Minibinder design against a Burkholderiaceae RelE/ParE family toxin

The binder covers one helix of this type II toxin-antitoxin system toxin from Burkholderiaceae, along with neighbouring strands and loops. The surface mixes small polar residues, hydrophobic patches and charged side chains. All structures and binding effects here are computational predictions, with no experimental measurement behind them.

Target sequence: MERYFMSRTSAVGLLVDTRQTVAKDLHDKPAHDASRQQQMLQDLDRLLLDVRIGRTREFEIETPNRIHVIVSD

Starting binder, an 85-residue helical design: MLDVKEEIELLLEQDPNPKEFLEILIKRRAKRFLYLLEKYRDALESGDEKSKKEIKSIEKEIEKNASRMAFLFGLYKKTIEEEEQ

The two are predicted to dock like this:
């Protein structure tokens, strides 16, 4: 698992890009698989908010590969 | 629905280290391409009806991912050129 130190601005950008990928994958799934993807999207939206306001400074993203992010401002 | 390209450009204007940020995004897009290519090969080898529909979807995803990577590299190249001044 790769570990990244980045600014809050970079972390937001990373999450915005990741969210787009998850949202596209949700569009292509059958209904019975959609709940997991929708939960992932909701979790990403919550994480985005928490990173923007500084509530969270450390998190993991699983897609496309698992990485560990530490916000270092 | 927000335009991700515009959001990335705005965030870059504020980023203290835009080069490293773009390298991370490009790397993650490269990993997604390898994943999509593996899924494409699996769908071709399967041959069932579900896989035929998947083939077209995967082709579009590969094209979209490649387009996004090209956009990110364009920004990366610009960032490097600005550093040389």
């Amino acid at each position: 698992m790769e570990r990244y130190f980045m600014s809050r601005t970079s972390a937001v950008g990373l999450l915005v890009d990741t969210r787009q990928t998850v949202a596209k994958d949700l569009h292509d799934k059958p209904a019975h698989d959609a709940s997991r993807q929708q939960q992932m999207l909701q979790d990403l939206d919550r994480l985005l908010l928490d990173v923007r306001i500084g509530r969270t400074r450390e998190f993991e993203i699983e897609t496309p590969n698992r990485i560990h992010v530490i916000v270092s401002d | 629905m927000l335009d991700v390209k515009e959001e990335i450009e705005l965030l870059l204007e504020q980023d203290p280290n835009p080069k490293e940020f773009l390298e991370i995004l490009i790397k993650r897009r490269a990993k997604r391409f390898l994943y999509l290519l593996e899924k494409y090969r699996d769908a071709l080898e399967s041959g069932d009806e579900k896989s035929k529909k998947e083939i077209k979807s995967i082709e579009k995803e590969i094209e979209k991912n490649a387009s996004r990577m090209a956009f990110l590299f364009g920004l990366y190249k610009k960032t490097i050129e600005e550093e040389e001044q």

Each variant is built on the incumbent, the best design so far, and compared with it. Residues belong to the binder unless marked as the target's.

Variant L72->Y is predicted to be a much improved binder. In helix 3, leucine makes no steady target contact, whereas tyrosine lies against target D17 and hydrogen-bonds to it. Its longer reach probably helps, and K27 also picks up target E2 and Y4. This becomes the incumbent.

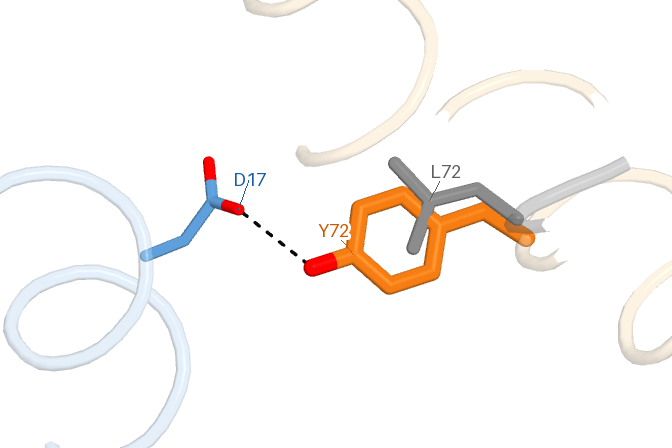
L72->Y beside target D17, with the old side chain gray, the new one orange and the target blue. These views use one predicted model apiece and draw its polar contacts as dashes; the text counts only contacts that most of the models share.

Introduced into the incumbent, E61->Q produces no net change in predicted binding. The helix 3 glutamate forms a salt bridge with target K24, while glutamine only grazes target D25. Losing the bridge may be offset by removing a negative charge near that aspartate. The incumbent stays.

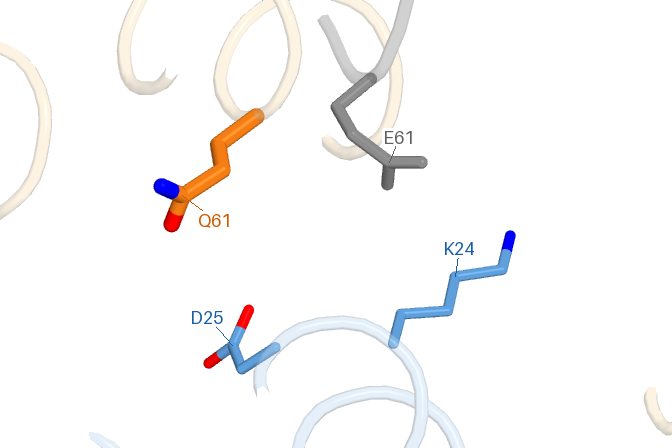
E61->Q with target K24 and D25.

Given L11->S + D15->Q, the binder is expected to bind far worse. In helix 1, serine keeps leucine's contact with target T9 but loses V12. In the following loop, glutamine still hydrogen-bonds to target S10 but gives up its backbone and the contact with T9. Either loss could be responsible, and both substitutions are dropped.

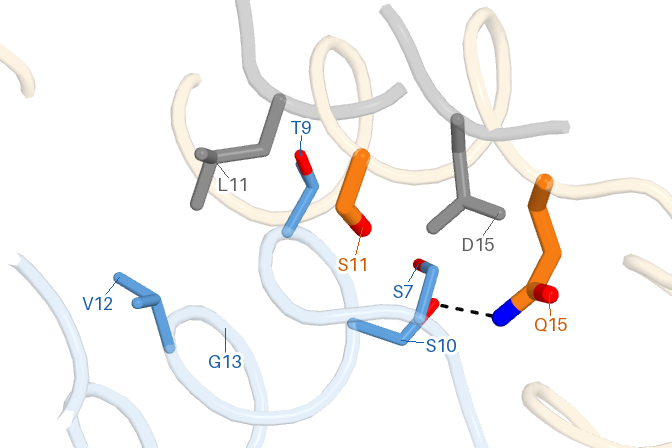
L11->S + D15->Q with target S7, T9, S10, V12 and G13.

With R68->V + Y72->W in place, the binder matches the incumbent in the predictions. These helix 3 positions lose their hydrogen bonds to target Q20 and D17 respectively, and both new residues only brush D17. The tyrosine's hydrogen bond therefore seems not to be the whole reason for its benefit. The pair is not kept.

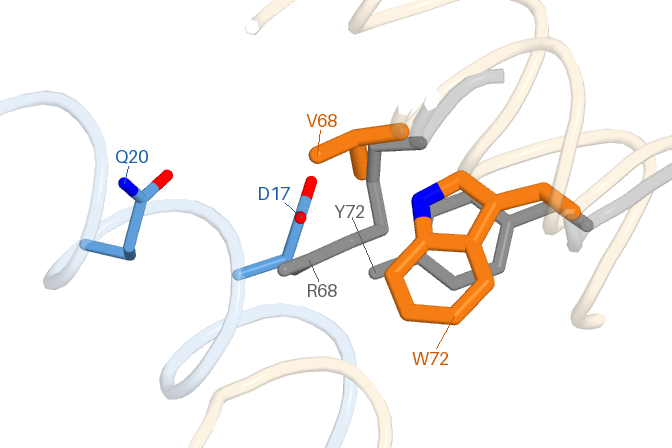
R68->V + Y72->W with target D17 and Q20.

Variant K27->H is modelled as a weaker binder. From helix 2, lysine forms a salt bridge with target E2 and a hydrogen bond with target Y4. Histidine, shorter and mostly uncharged, holds neither, which likely explains the loss. K27 stays.

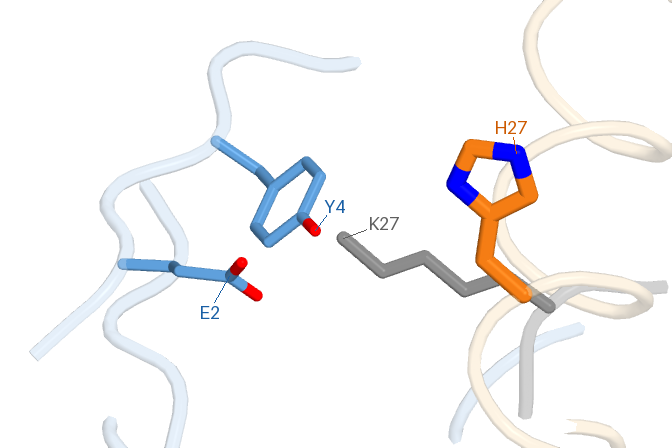
K27->H with target E2 and Y4.

R28->F produces a predicted gain in binding. The helix 2 arginine rests against target L14, P64 and I67 and hydrogen-bonds to target T18 and the T63 backbone. Phenylalanine gives up those bonds and nestles among target Y4, L14 and I67, a hydrophobic patch that plausibly prefers a ring to a charge. The incumbent now carries L72->Y + R28->F.

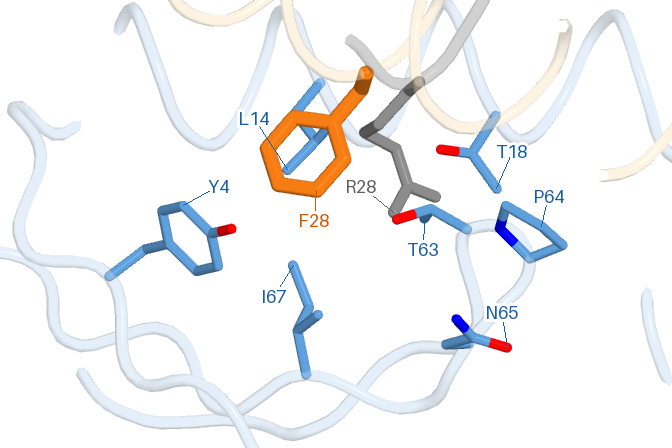
R28->F with target Y4, L14, T18, T63, P64, N65 and I67.

If the binder is given K31->A, it will likely bind no differently. This helix 2 position trades a salt bridge with target E2 for faint contact with target T63 and P64, so that bridge appears dispensable. The incumbent is unchanged.

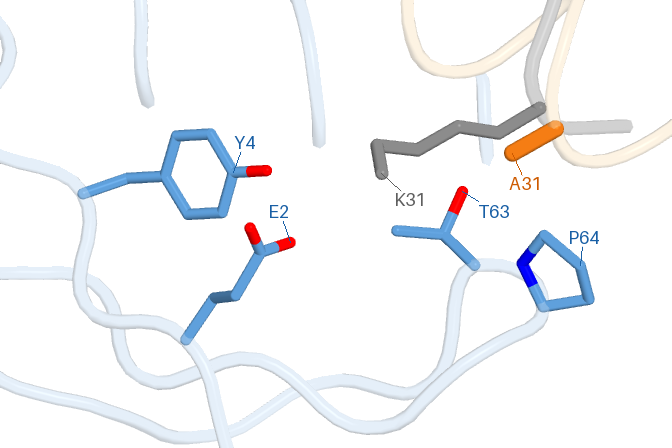
K31->A with target E2, Y4, T63 and P64.

With E7->P + R29->K, the binder is computed to underperform the incumbent. In helix 2, lysine preserves arginine's salt bridge to target D17 and hydrogen bond to target T21. Proline loses the bridge to target R52 and most contact with target V16, while nearby V4 loses target V16 and Q20. Proline may distort helix 1, though it is not tested alone. Neither is kept.

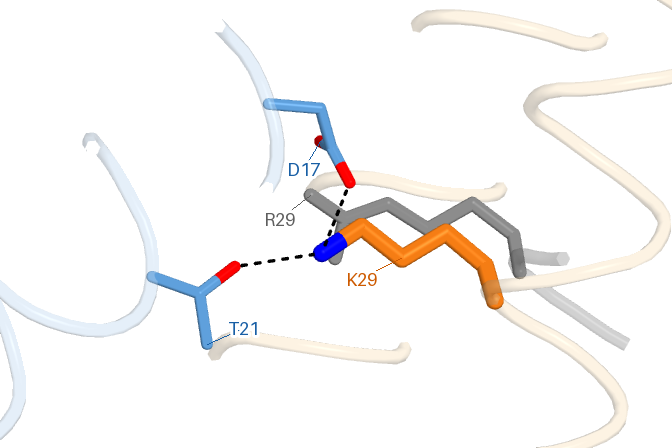
R29->K with target D17 and T21.

Variant E7->I + F28->H is a predicted step down. Isoleucine keeps contact with target V16 but cannot pair with R52. Histidine retains target L14 and hydrogen-bonds to T63, yet loses Y4 and I67. The more polar ring may suit this patch poorly, but the effects are not separated. The pair is discarded.

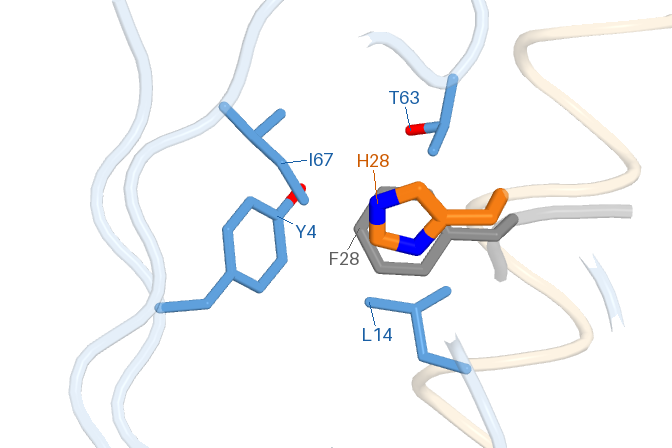
F28->H with target Y4, L14, T63 and I67.

Introduced alone, D15->N produces a loss in predicted binding. The loop aspartate hydrogen-bonds to target S7, T9 and S10, including the S10 backbone. Asparagine loses the bonds to S7 and that backbone. Since the shapes are so similar, this cluster of donors probably favors a charged acceptor. D15 stays.

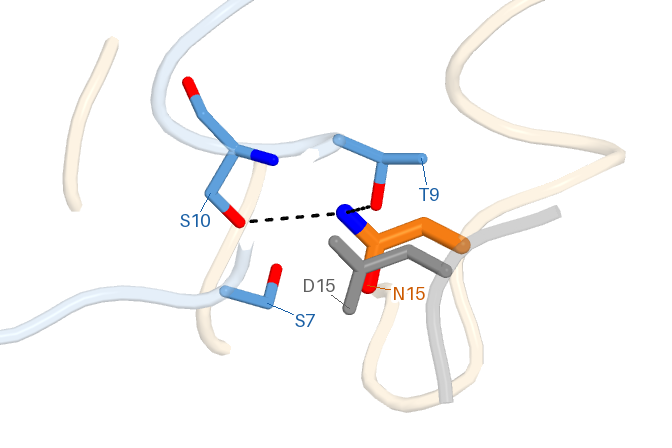
D15->N with target S7, T9 and S10.

Given L11->R + L25->A, the binder will likely bind far worse. Arginine only skims the surface around target T9 and V12 where leucine sat closely, and alanine gives up helix 2's light contact with target G13, L14 and D17. V4 and E7 also lose target V16, suggesting that helix 1 is unseated. Both leucines stay.

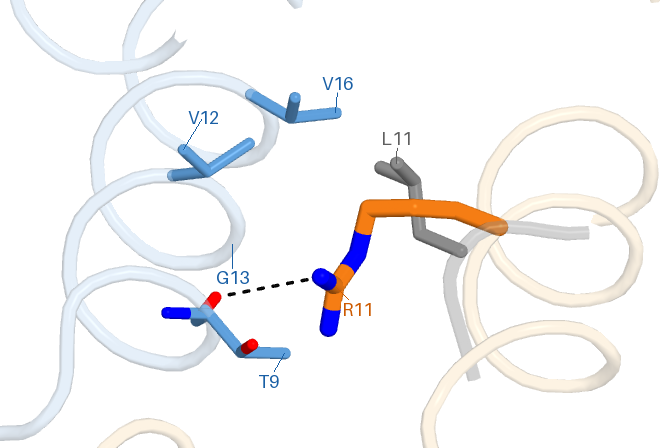
L11->R with target T9, V12, G13 and V16, with the old binder laid onto the new pose.

With K64->V, the binder is predicted to match the incumbent. The helix 3 lysine hardly reaches target K24, and valine settles against it. Neither the closer contact nor the removal of a like charge brings a clear gain, so K64 stays.

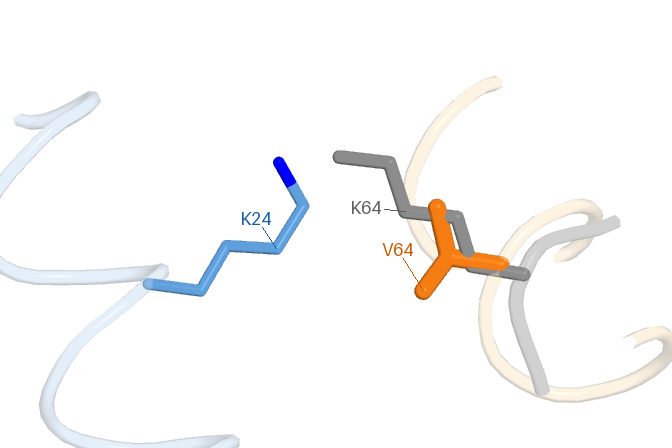
K64->V with target K24.

Variant E7->N is modelled as equivalent to the incumbent. Asparagine still lies against target V16 but loses the salt bridge to R52. That bridge appears expendable, which points tentatively to F28->H as the cost in the earlier E7->I pair. E7 is retained.

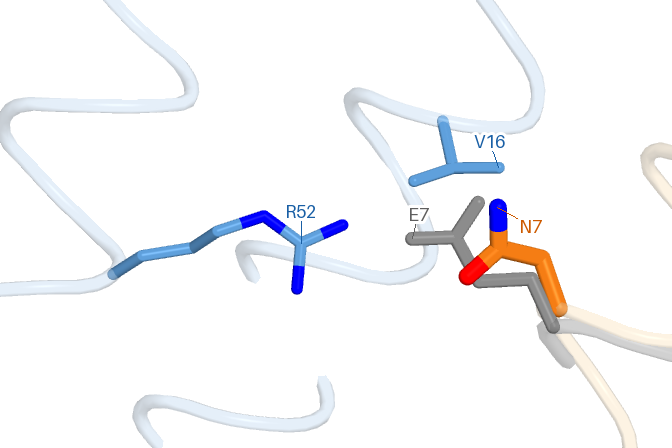
E7->N with target V16 and R52.

L11->V + L25->Q produces a large predicted loss. The shorter valine touches target T9 and G13 but no longer V12, while glutamine, like the leucine it replaces, only grazes target L14 and D17. D15 also loses its bond to target S7. Lost V12 packing recurs with each L11 replacement, although none is tested alone. The pair is dropped.

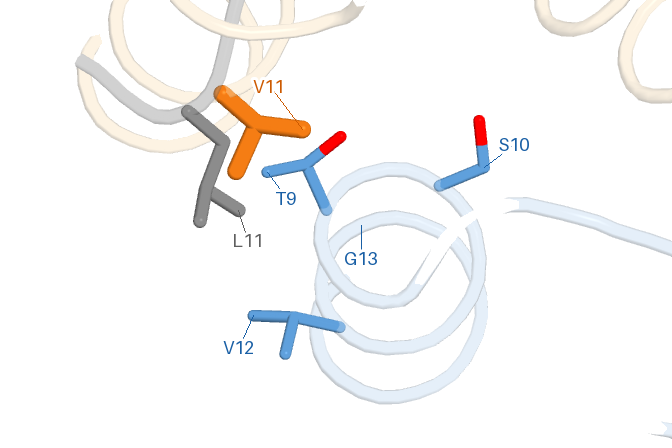
L11->V with target T9, S10, V12 and G13.

If given I8->Y + F21->L, the binder is expected to bind much worse. In helix 1, isoleucine lies over target G13, while the bulkier tyrosine reaches target V16 and D17 instead, hydrogen-bonding to the D17 backbone. In helix 2, leucine keeps target S10 and G13 but loses T9, and D15 loses its bonds to target S7 and T9. The fit over these small residues seems sensitive to shape. Neither substitution is kept.

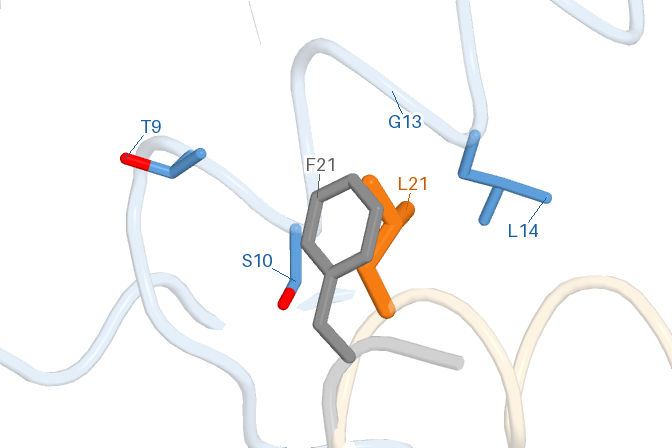
F21->L with target T9, S10, G13 and L14.

With I55->A + E61->L, the binder outperforms the incumbent in the predictions. Both sit in helix 3, and position 55 has no steady target contact before or after. In this incumbent E61 lies near the like-charged target D25, which leucine only brushes. Relieved repulsion may contribute, but E61->Q gave no gain earlier, so the contacts do not fully explain the result. Both are carried forward.

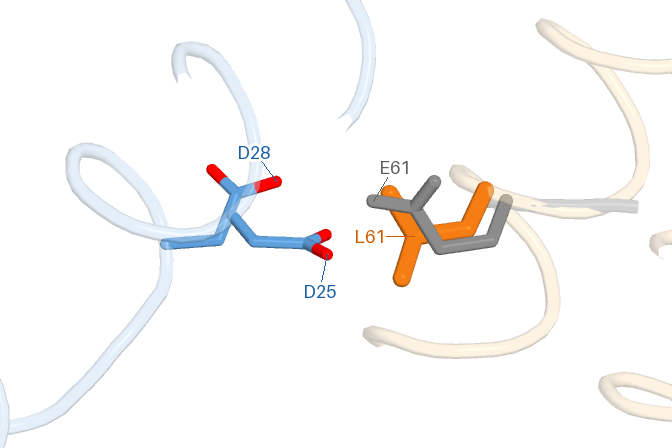
E61->L with target D25 and D28.

Variant L25->M + K64->E is computed to bind like the incumbent. Methionine keeps leucine's contact with target D17 and adds L14. Glutamate remains as marginal to target K24 as lysine, forming no salt bridge despite the opposite charge. The incumbent stands.

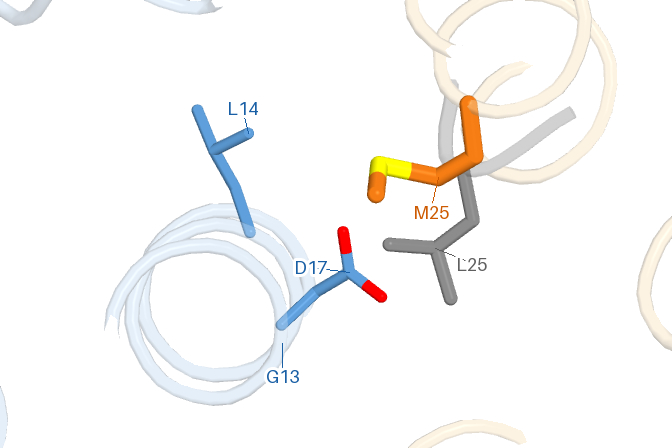
L25->M with target G13, L14 and D17.

The best design overall carries R28->F + I55->A + E61->L + L72->Y. It is predicted to bind far better than the start, with a confidently modelled interface.

Final sequence: MLDVKEEIELLLEQDPNPKEFLEILIKFRAKRFLYLLEKYRDALESGDEKSKKEAKSIEKLIEKNASRMAFYFGLYKKTIEEEEQ

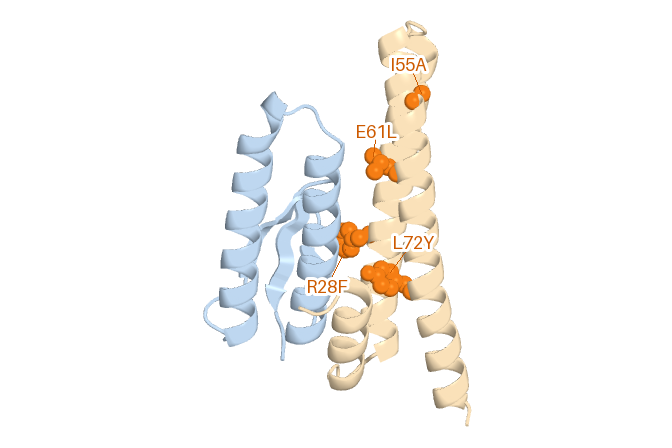
The whole final complex, with the target pale blue, the binder pale orange and side chains that differ from the start as orange spheres.

For this target, the predictions favor a hydrophobic aromatic at binder position 28, against target Y4, L14 and I67, and a large aromatic at 72, beside target D17, which also pairs with R29 and R68. They favor aspartate at 15 for target S7, T9 and S10, and lysine over histidine at 27. Evidence from paired substitutions supports keeping I8, L11 and F21 as a close hydrophobic cover over target T9 to G13. Alanine at 55 and leucine at 61 are supported only together.

Positions 31 and 64 appear tolerant, as does 7 to asparagine, so salt bridges to target E2 and R52 from 31 and 7 seem a low priority. The predictions argue against amides at 15 and, less directly, against proline at 7, smaller or charged residues at 11, histidine at 28 and reshaping the hydrophobic cover at 8 and 21.